How does an antibody grip a greasy patch that is studded with positive charge? That is the problem posed by this site on a T9SS type A sorting domain-containing protein from Flavobacteriaceae. Its strands and loops mix leucine, isoleucine and valine, which favor burial, with lysines, whose charged tips need water or a polar partner.

The target sequence: MYPNPVSNQLIIEAKEEIQKITIYNLLGKDVLAKKQVNKTTTIQTSGLQKGVYIVKMTINGKESISKFIKK

The starting antibody Fv: VH: EVQLVESGGGLVQPGGSLRLSCAASGFNVEDDVVHWVRQAPGKGLEWVASIFALYEKTSYADSVKGRFTISADTSKNTAYLQMNSLRAEDTAVYYCARDDIYFDRSGGFVFVTDYWGQGTLVTVSS VL: DIQMTQSPSSLSASVGDRVTITCRASQSIGNNLAWYQQKPGKAPKLLIYSASSLQSGVPSRFSGSRSGTDFTLTISSLQPEDFATYYCQQNDFKRLRLTFGQGTKVEIK

This is the structural model for those sequences.
């Protein structure tokens, strides 16, 4: 995932197709969700408030978690 | 890798002042919660103060409120604890520590204090 | 404010014993509880997070459980290196506060 910090766009690259991406704020609320994305996807982040965000991804039925900073 | 290194401890008289430093590497001090936790000789762990600089939030234990100030200098990637009006009961090893986000089995997230420094000793004595 | 009541304050045990340490939260905290081990002169070491999840590199003889506001750390067969002081910790992220239990010193009998 890059860049971090992000301002306008977050790029997510994986070795396999991504089944689901969900982005949460620190209160645990969904701020964005995408399904059935390719190995590479770009997330528009210009509408997000400054803060810390959590990214949950599903690839081959397995979940992973990462964070990014919006500045 | 994540590291936290405390410094600035020493011997100080009651009523005196001391500033502790927590130099961080492997993460930006402004982006994560940083805590100060102290331990008096032979006693348990006591939370002192926390800062989340990105959100401009600080919090203090009642025992230190009004006497201690937590801060961060993003350019030096360092957190500080300014300790004023020191008392004998402030004698302790002072740790800094960082929170990380861990996955909860229920599908949520938890914040876990997983990285600690090795501590710096503050002795308040006549 | 959330209070964590840890018991016992100390215990004596032999190698091979099953050891149980408890923490009670003064109000509901969900699974937001961690267990730490501390040896003299060292920083605390994380054992269990989220009430029952084992931290990487921690031996499987350590386990955690929750029943309501009661949390338990269990060492199924005490080893010589497990003689230490143990703390539970609640992280109240919304208020930016930590709360520790009083600690349990596990000593050799």
């Amino acid at each position: 995932m890059y860049p971090n910090p992000v301002s306008n766009q977050l790029i997510i690259e994986a070795k396999e197709e991504i089944q689901k991406i969900t982005i949460y704020n620190l209160l645990g609320k969904d701020v964005l969700a995408k399904k059935q994305v390719n190995k590479t996807t770009t997330i528009q982040t210009s509408g997000l408030q400054k803060g810390v965000y959590i990214v949950k991804m599903t690839i081959n039925g397995k979940e992973s978690i990462s964070k990014f900073i919006k500045k | 890798e994540v590291q936290l290194v405390e410094s600035g401890g020493g011997l100080v008289q009651p009523g005196g002042s001391l500033r502790l430093s927590c130099a961080a590497s492997g993460f930006n001090v402004e982006d994560d919660v940083v805590h100060w936790v102290r331990q008096a000789p032979g006693k348990g762990l006591e939370w002192v103060a926390s800062i989340f600089a990105l959100y401009e939030k600080t919090s203090y234990a009642d025992s230190v409120k009004g006497r201690f100030t937590i801060s961060a200098d993003t350019s030096k990637n360092t957190a500080y604890l300014q300790m004023n009006s020191l008392r004998a009961e402030d004698t302790a090893v002072y740790y800094c520590a960082r929170d990380d986000i861990y996955f909860d089995r229920s599908g949520g997230f938890v914040f876990v204090t997983d990285y600690w420094g090795q501590g710096t000793l503050v002795t308040v004595s006549s | 404010d959330i209070q964590m009541t840890q018991s016992p304050s100390s215990l004596s045990a032999s190698v091979g014993d099953r050891v149980t340490i408890t923490c009670r939260a003064s109000q509901s905290i969900g699974n937001n509880l961690a267990w730490y081990q501390q040896k003299p002169g060292k920083a605390p070491k994380l054992l269990i997070y989220s009430a029952s999840s084992l931290q990487s590199g921690v031996p499987s003889r350590f386990s955690g459980s929750r029943s309501g506001t009661d949390f338990t750390l269990t060492i199924s067969s005490l080893q010589p290196e497990d003689f230490a002081t143990y703390y539970c910790q609640q992280n109240d992220f919304k208020r930016l506060r930590l709360t520790f239990g009083q600690g349990t010193k596990v000593e050799i009998k």

All structures and binding effects described here are computed predictions rather than measurements. Residues are numbered sequentially along each chain, not by an antibody scheme. Each step changes the parent sequence, meaning the best design so far.

## Step 1: Heavy-chain E30R and F111Y

Heavy-chain Glu30, in CDR-H1, forms a salt bridge with target Lys71, while Phe111, in CDR-H3, rests on target Leu26. Is the E30R/F111Y variant predicted to bind more strongly than the parent sequence?

Result: No, far more weakly. No reliable binding arrangement emerges. Placing arginine near a lysine could cause repulsion, though the added hydroxyl at 111 may also contribute.

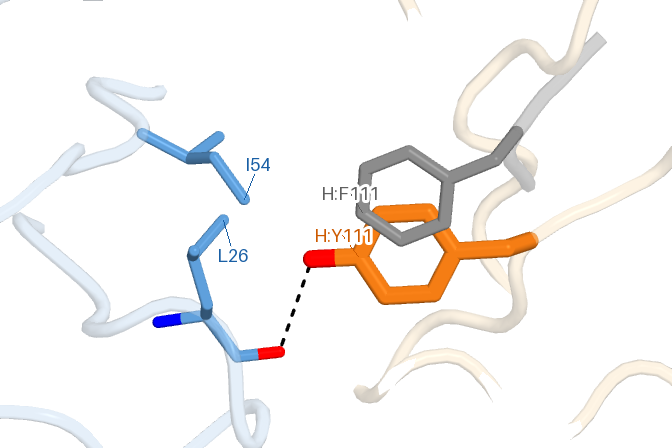
Heavy-chain F111Y near target Leu26 and Ile54, with the old side chain gray, the new one orange and target residues blue. Throughout, dashed lines are the polar contacts of just the one model drawn; the text goes by what most predictions agree on, which may be fewer bonds.

## Step 2: Heavy-chain D31I, L54E, I101Y and G107W

Heavy-chain Asp31 touches target Ile69 and pairs with Lys71. Leu54, in CDR-H2, lies against target Lys50, Gly51 and Ile69. In CDR-H3, Ile101 grazes target Leu26, Ile54 and Lys67, and Gly107 grazes target Lys56. Do these changes improve predicted binding?

Result: No, they make it far worse. The complex cannot be modelled confidently. Removing a salt bridge and pushing a carboxylate against nonpolar surface are both plausible costs.

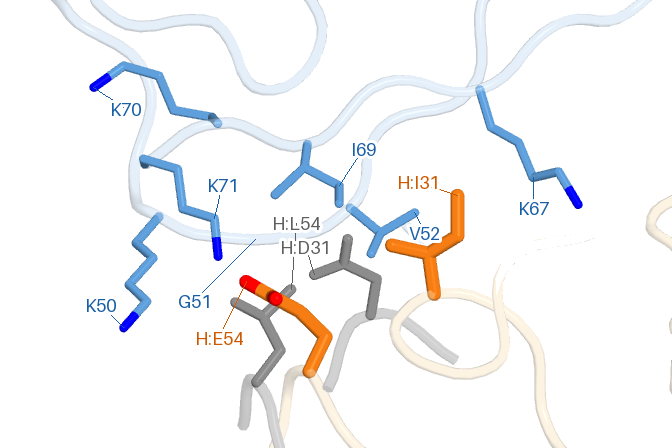
Heavy-chain L54E and D31I near target Lys50, Gly51, Ile69 and Lys71.

## Step 3: Heavy-chain F109Y and light-chain F93Q

Heavy-chain Phe109, in CDR-H3, sits on target Ile54, and light-chain Phe93, in CDR-L3, on target Leu26. Does this pair of changes hurt predicted binding?

Result: No, it is essentially neutral, and the parent sequence stays. Tyr109 keeps Ile54 and adds packing and a backbone hydrogen bond with target Leu26. Heavy-chain Phe103 gains target Ser66, but Gln93 makes no lasting contact. The gains and the loss may cancel.

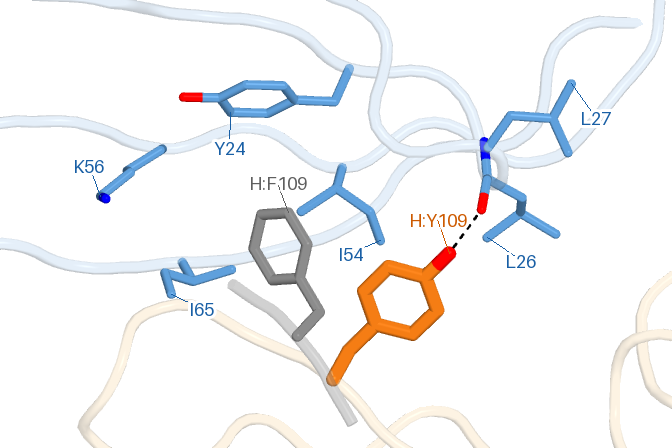
Heavy-chain F109Y near target Leu26 and Ile54.

## Step 4: Heavy-chain D31Y, E56D, R105S and F109Y

Heavy-chain Asp31 contacts target Ile69 and Lys71, and Phe109 contacts target Ile54. Glu56 in CDR-H2 and Arg105 in CDR-H3 have no regular partner on the target. Does predicted affinity improve with these changes?

Result: Yes, it improves, and all four are carried forward. Tyr31 lies against target Pro5 and Ile69, while Tyr109 again adds its Leu26 contacts. Heavy-chain Ile101 and Phe103 gain target Lys67 and Ser66, respectively.

The salt bridges from heavy-chain positions 30, 31 and 32 disappear, suggesting that broader packing can outweigh exposed charge pairs, which water weakens. No single change can take the credit.

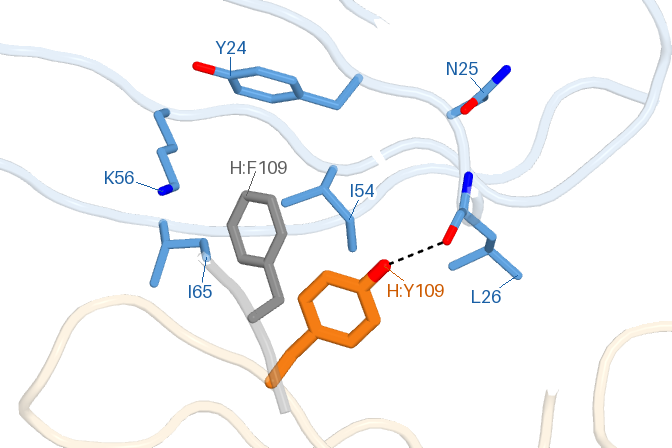
Heavy-chain F109Y among target Asn25, Leu26 and Ile54.

## Step 5: Heavy-chain L54M and light-chain F93V

Heavy-chain Leu54 covers target Lys50, Gly51 and Ile69, while light-chain Phe93 now only brushes target Leu26. Is this variant a stronger predicted binder?

Result: No, weaker. Met54 keeps Gly51 and Ile69 but loses Lys50, and Val93 has no consistent contact. Methionine's flexibility or valine's shorter reach could be responsible.

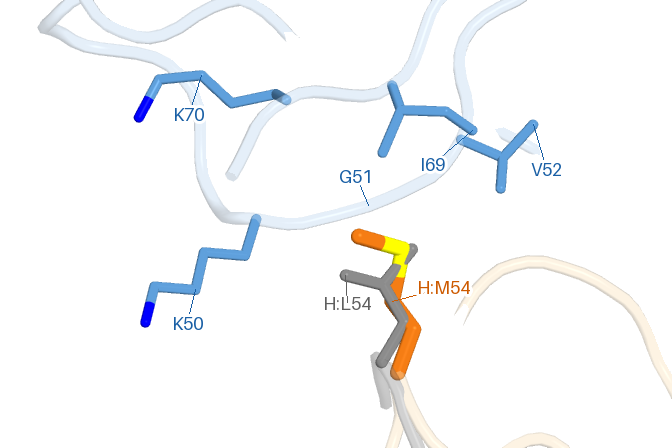
Heavy-chain L54M near target Lys50, Gly51 and Ile69.

## Step 6: Heavy-chain Y31N, L54F, F103M and G108M

Heavy-chain Tyr31 and Leu54 both meet target Ile69 and nearby residues. In CDR-H3, Phe103 spans target Ile54, Ile65 and Ser66, and Gly108 skims Ile65. Do these replacements improve modelled binding?

Result: No, it becomes far worse, with no dependable placement of the antibody. Removing two aromatic rings may cost packing, while adding one at 54 may cause crowding.

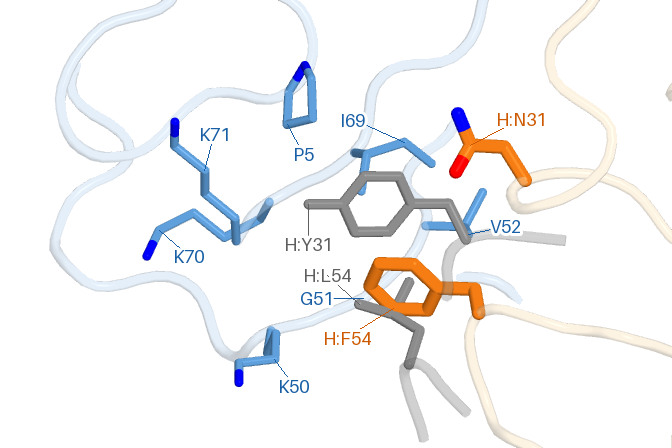
Heavy-chain L54F and Y31N near target Pro5, Gly51 and Ile69.

## Step 7: Heavy-chain F52L, Y55F, F103Y and G107R

In CDR-H2, Phe52 and Tyr55 press against target Leu26. Tyr55 also covers target Gly51 and hydrogen-bonds to the backbone of Val52. Heavy-chain Phe103 spans target Ile54, Ile65 and Ser66, while Gly107 grazes target Lys56 and Ile65. Do the changes hurt predicted binding?

Result: Yes, it suffers badly, and the bound structure is uncertain. Phenylalanine cannot make Tyr55's hydrogen bond, and arginine near target Lys56 may be repelled, but these effects cannot be separated.

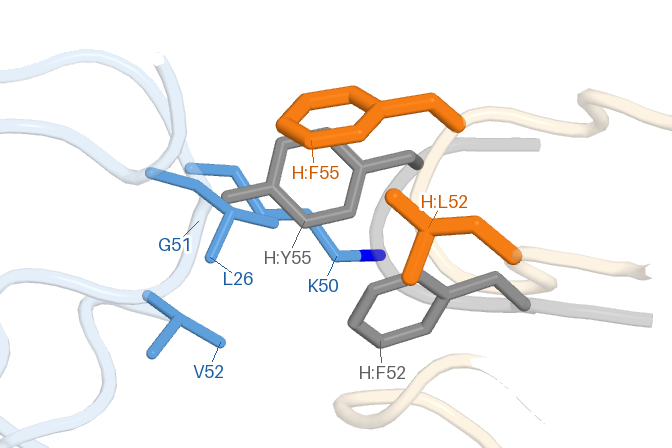
Heavy-chain Y55F and F52L near target Leu26, Gly51 and Val52.

## Step 8: Heavy-chain F52Y and L54V

Heavy-chain Phe52 touches target Leu26, and Leu54 reaches target Lys50, Gly51 and Ile69. Does this pair of changes raise computed affinity?

Result: No, it drops. Tyr52 keeps Leu26, but Val54 retains only Lys50. Heavy-chain Tyr31 loses target Pro5, although Glu30 gains a salt bridge to target Lys50. Valine is probably too short to fill leucine's place.

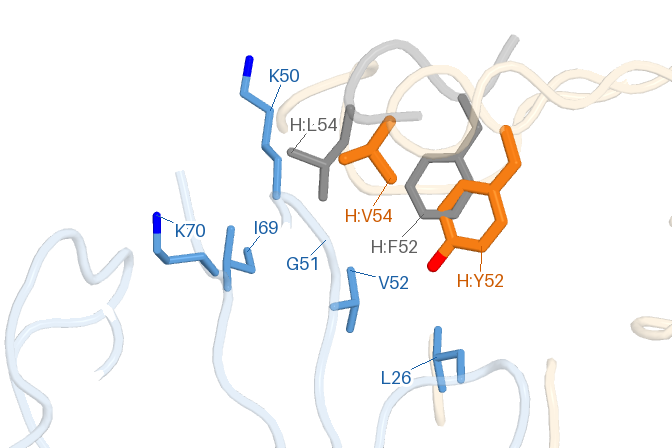
Heavy-chain L54V and F52Y near target Leu26, Lys50, Gly51 and Ile69.

## Step 9: Heavy-chain Y31R and Y55F

Heavy-chain Tyr31 rests on target Pro5 and Ile69, while Tyr55 engages target Leu26, Gly51 and the Val52 backbone. Is the Y31R/Y55F variant expected to bind more strongly?

Result: No, far more weakly. Without a trustworthy complex to inspect, the suspects are the missing hydroxyl and an added positive charge near the target's lysines.

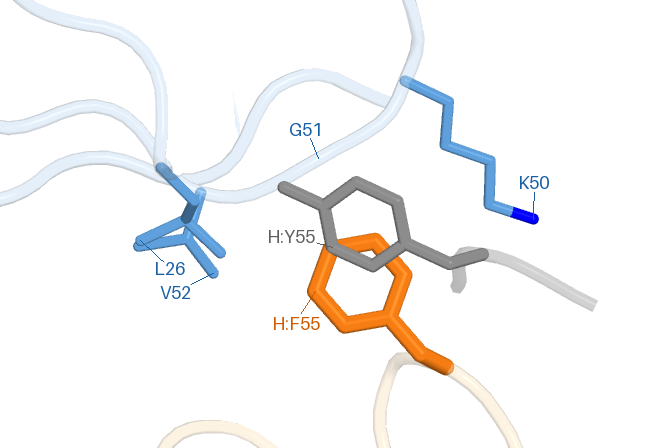
Heavy-chain Y55F near target Leu26, Gly51 and Val52.

## Step 10: Heavy-chain D32Y and F52W

Heavy-chain Asp32, in CDR-H1, now makes only glancing contact with target Lys67, and Phe52 leans on target Leu26. Do these larger side chains improve predicted binding?

Result: Yes, and both join the parent sequence. Tyr32 still only skims Lys67, and Trp52 stays on Leu26. Light-chain Phe93 regains its packing against Leu26, while heavy-chain Leu54 loses target Lys50. Tryptophan's broad ring may enclose Leu26 better, but the contacts do not reveal which change helps.

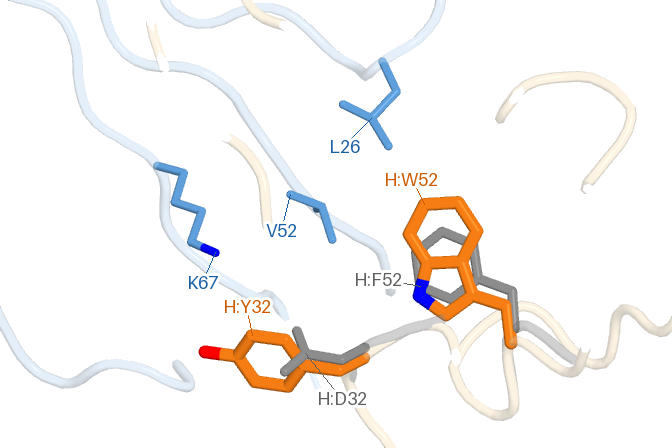
Heavy-chain F52W and D32Y near target Leu26, Val52 and Lys67.

## Step 11: Heavy-chain D100Y and G108F

Heavy-chain Asp100, in CDR-H3, forms a salt bridge with target Lys67, and Gly108 lightly touches target Ile65. Do aromatic replacements hurt modelled binding?

Result: Yes, severely. Tyr100 only grazes Lys67 and Phe108 finds no stable partner, although heavy-chain Leu54 recovers target Lys50. A likely reason is that a useful charge pair is lost while neither ring supplies packing in return.

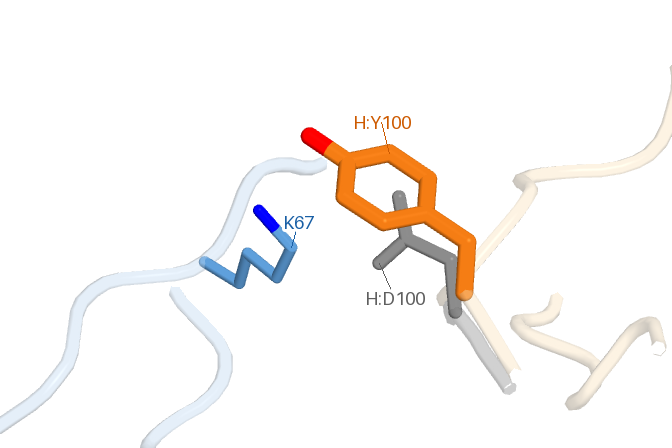
Heavy-chain D100Y beside target Lys67.

## Step 12: Heavy-chain Y31Q and G107H

Heavy-chain Tyr31 covers target Pro5 and Ile69, and the backbone of Gly107 now hydrogen-bonds to target Lys56. Do these changes improve predicted affinity?

Result: No, it drops sharply. Gln31 keeps only Ile69, and His107 loses the hydrogen bond. Light-chain Phe93 slips off target Leu26, while heavy-chain Leu54 regains target Lys50. Glutamine offers less flat surface than tyrosine, and glycine may allow a loop shape that histidine resists.

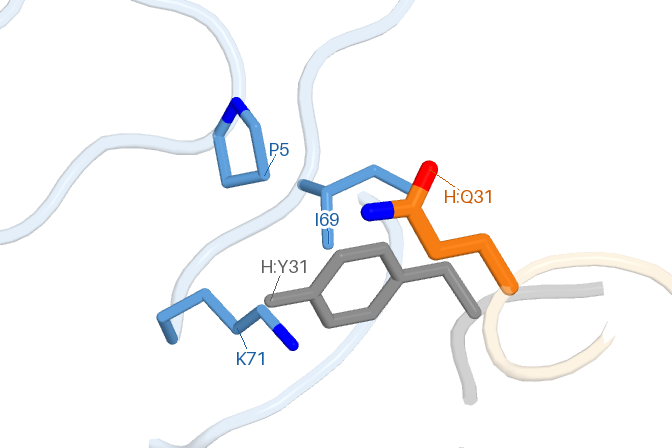
Heavy-chain Y31Q near target Pro5, Ile69 and Lys71.

## Step 13: Heavy-chain Y31H, D100R, Y109H and F111I

Heavy-chain Tyr31 meets target Pro5 and Ile69, and Asp100 pairs with target Lys67. Heavy-chain Tyr109 engages target Leu26 and Ile54, while Phe111 brushes Leu26. Is this variant a stronger predicted binder?

Result: No, a far weaker one, with no convincing bound arrangement. Reversing the charge opposite Lys67 probably hurts, and the smaller side chains elsewhere may cover less nonpolar surface.

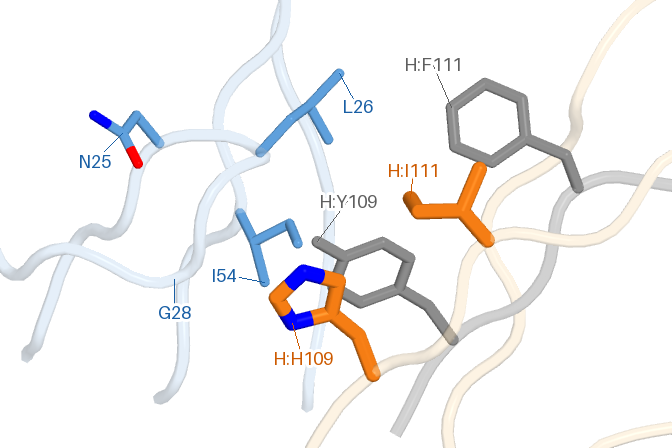
Heavy-chain Y109H and F111I near target Leu26 and Ile54.

## Step 14: Heavy-chain Y55F and G108S

Heavy-chain Tyr55 touches target Leu26 and Gly51 and hydrogen-bonds to the Val52 backbone. Heavy-chain Gly108 skims target Ile65. Do these small changes improve computed binding?

Result: No, they make it far worse. Phe55 keeps only Gly51, and Ser108 has no lasting contact. Heavy-chain Leu54 and Phe103 lose target Ile69 and Lys67, respectively, and light-chain Phe93 loses Leu26. Meanwhile, heavy-chain Glu30 and Leu54 pick up target Lys50. The tyrosine hydroxyl may hold the wider interface in position.

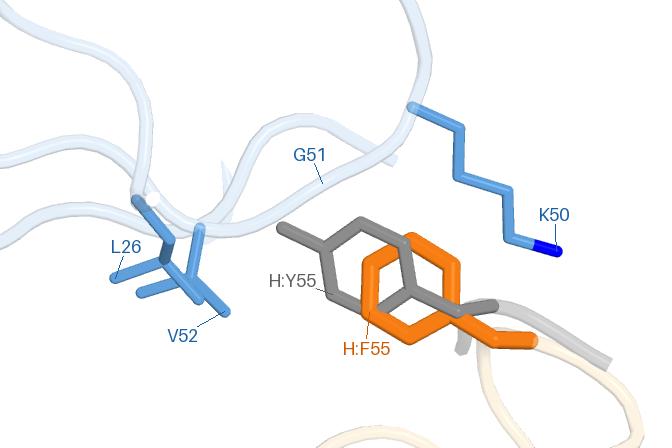
Heavy-chain Y55F beside target Leu26, Lys50, Gly51 and Val52.

## Step 15: Heavy-chain Y55F and light-chain F93V

Heavy-chain Tyr55 and light-chain Phe93 share target Leu26, with Tyr55 also holding target Gly51 and the Val52 backbone. Does changing them together hurt predicted binding?

Result: Yes, it suffers greatly. Phe55 again keeps only Gly51, Val93 disengages, and the same shifts at heavy-chain Glu30, Leu54 and Phe103 recur. Seeing this pattern with a different companion change points toward the missing hydroxyl, although Y55F is not tested alone.

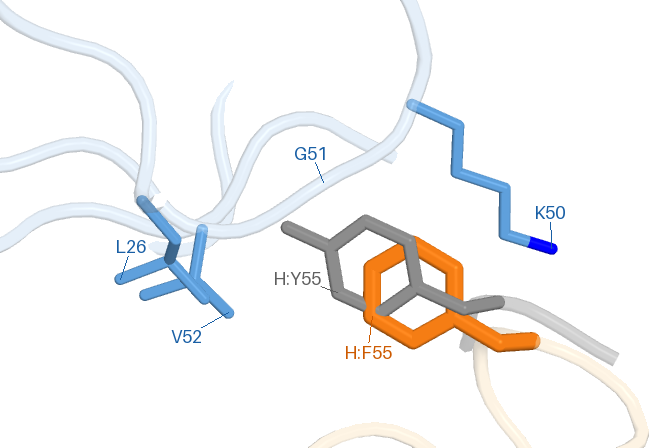
Heavy-chain Y55F with target Leu26, Lys50, Gly51 and Val52.

## Step 16: Heavy-chain L54S and Y109H

Heavy-chain Leu54 lies on target Gly51 and Ile69. Heavy-chain Tyr109 covers target Leu26 and Ile54 and hydrogen-bonds to the Leu26 backbone. Does predicted affinity rise with these replacements?

Result: No, it falls steeply, and the antibody cannot be placed reliably. Both new side chains are smaller and more polar, which probably suits these nonpolar surfaces poorly.

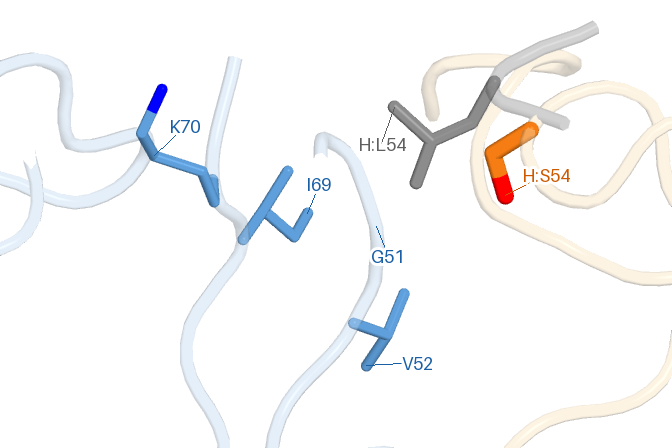
Heavy-chain L54S near target Gly51 and Ile69.

## Step 17: Heavy-chain A53I and Y109F

Heavy-chain Ala53, in CDR-H2, has no regular target contact. Tyr109 sits against target Leu26 and Ile54, hydrogen-bonded to the Leu26 backbone. Is the A53I/Y109F variant predicted to bind more strongly?

Result: Yes, more strongly, and both changes are kept. Phe109 retains the packing without the hydrogen bond, and heavy-chain Ile101 gains target Val52. Ile53 makes no consistent contact but might help shape its loop. The hydroxyl at 109 appears dispensable, though the contacts do not clearly explain the gain.

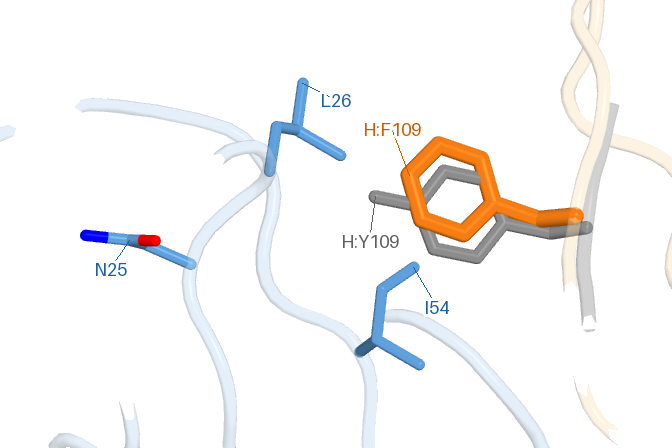
Heavy-chain Y109F near target Asn25, Leu26 and Ile54.

## What this target wants

The best design overall: VH: EVQLVESGGGLVQPGGSLRLSCAASGFNVEYYVVHWVRQAPGKGLEWVASIWILYDKTSYADSVKGRFTISADTSKNTAYLQMNSLRAEDTAVYYCARDDIYFDSSGGFVFVTDYWGQGTLVTVSS VL: DIQMTQSPSSLSASVGDRVTITCRASQSIGNNLAWYQQKPGKAPKLLIYSASSLQSGVPSRFSGSRSGTDFTLTISSLQPEDFATYYCQQNDFKRLRLTFGQGTKVEIK

It carries heavy-chain D31Y, D32Y, F52W, A53I, E56D and R105S, with position 109 back to phenylalanine and the light chain unchanged. Its predicted binding is far better than the start's, and its interface is modelled with confidence.

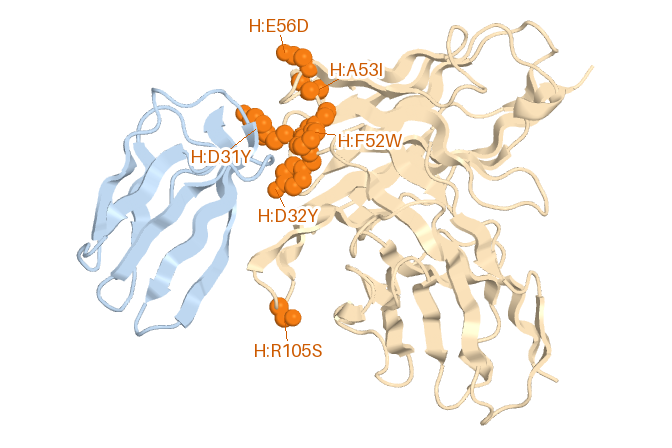
The final complex, with the target pale blue, the binder pale orange and side chains that differ from the start as orange spheres.

The predictions favor broad aromatic cover of the target's nonpolar surface. Heavy-chain Trp52, Tyr55, Phe109 and Phe111 gather around target Leu26 together with light-chain Phe93. Heavy-chain Phe103 covers target Ile54, Ile65 and Ser66, while heavy-chain Tyr31 lies against target Pro5, Ile69 and Lys71. Aliphatic side chains fill in: heavy-chain Ile101 meets target Val52 and Lys67, and leucine appears the best fit tried at heavy-chain 54, over target Gly51 and Ile69.

They also favor keeping selected polar contacts from the heavy chain: the Tyr55 hydroxyl to the target's Val52 backbone, acidic Asp100 to target Lys67, and the Gly107 backbone to target Lys56. The original CDR-H1 salt bridges appear expendable.

Because the changes come in groups, the cautions are inferences too. The predictions argue against removing the Tyr55 hydroxyl, reshaping heavy-chain Leu54 or making it polar, shrinking the aromatic contacts, adding side chains at heavy-chain Gly107 or Gly108, and placing arginine opposite the target's lysines.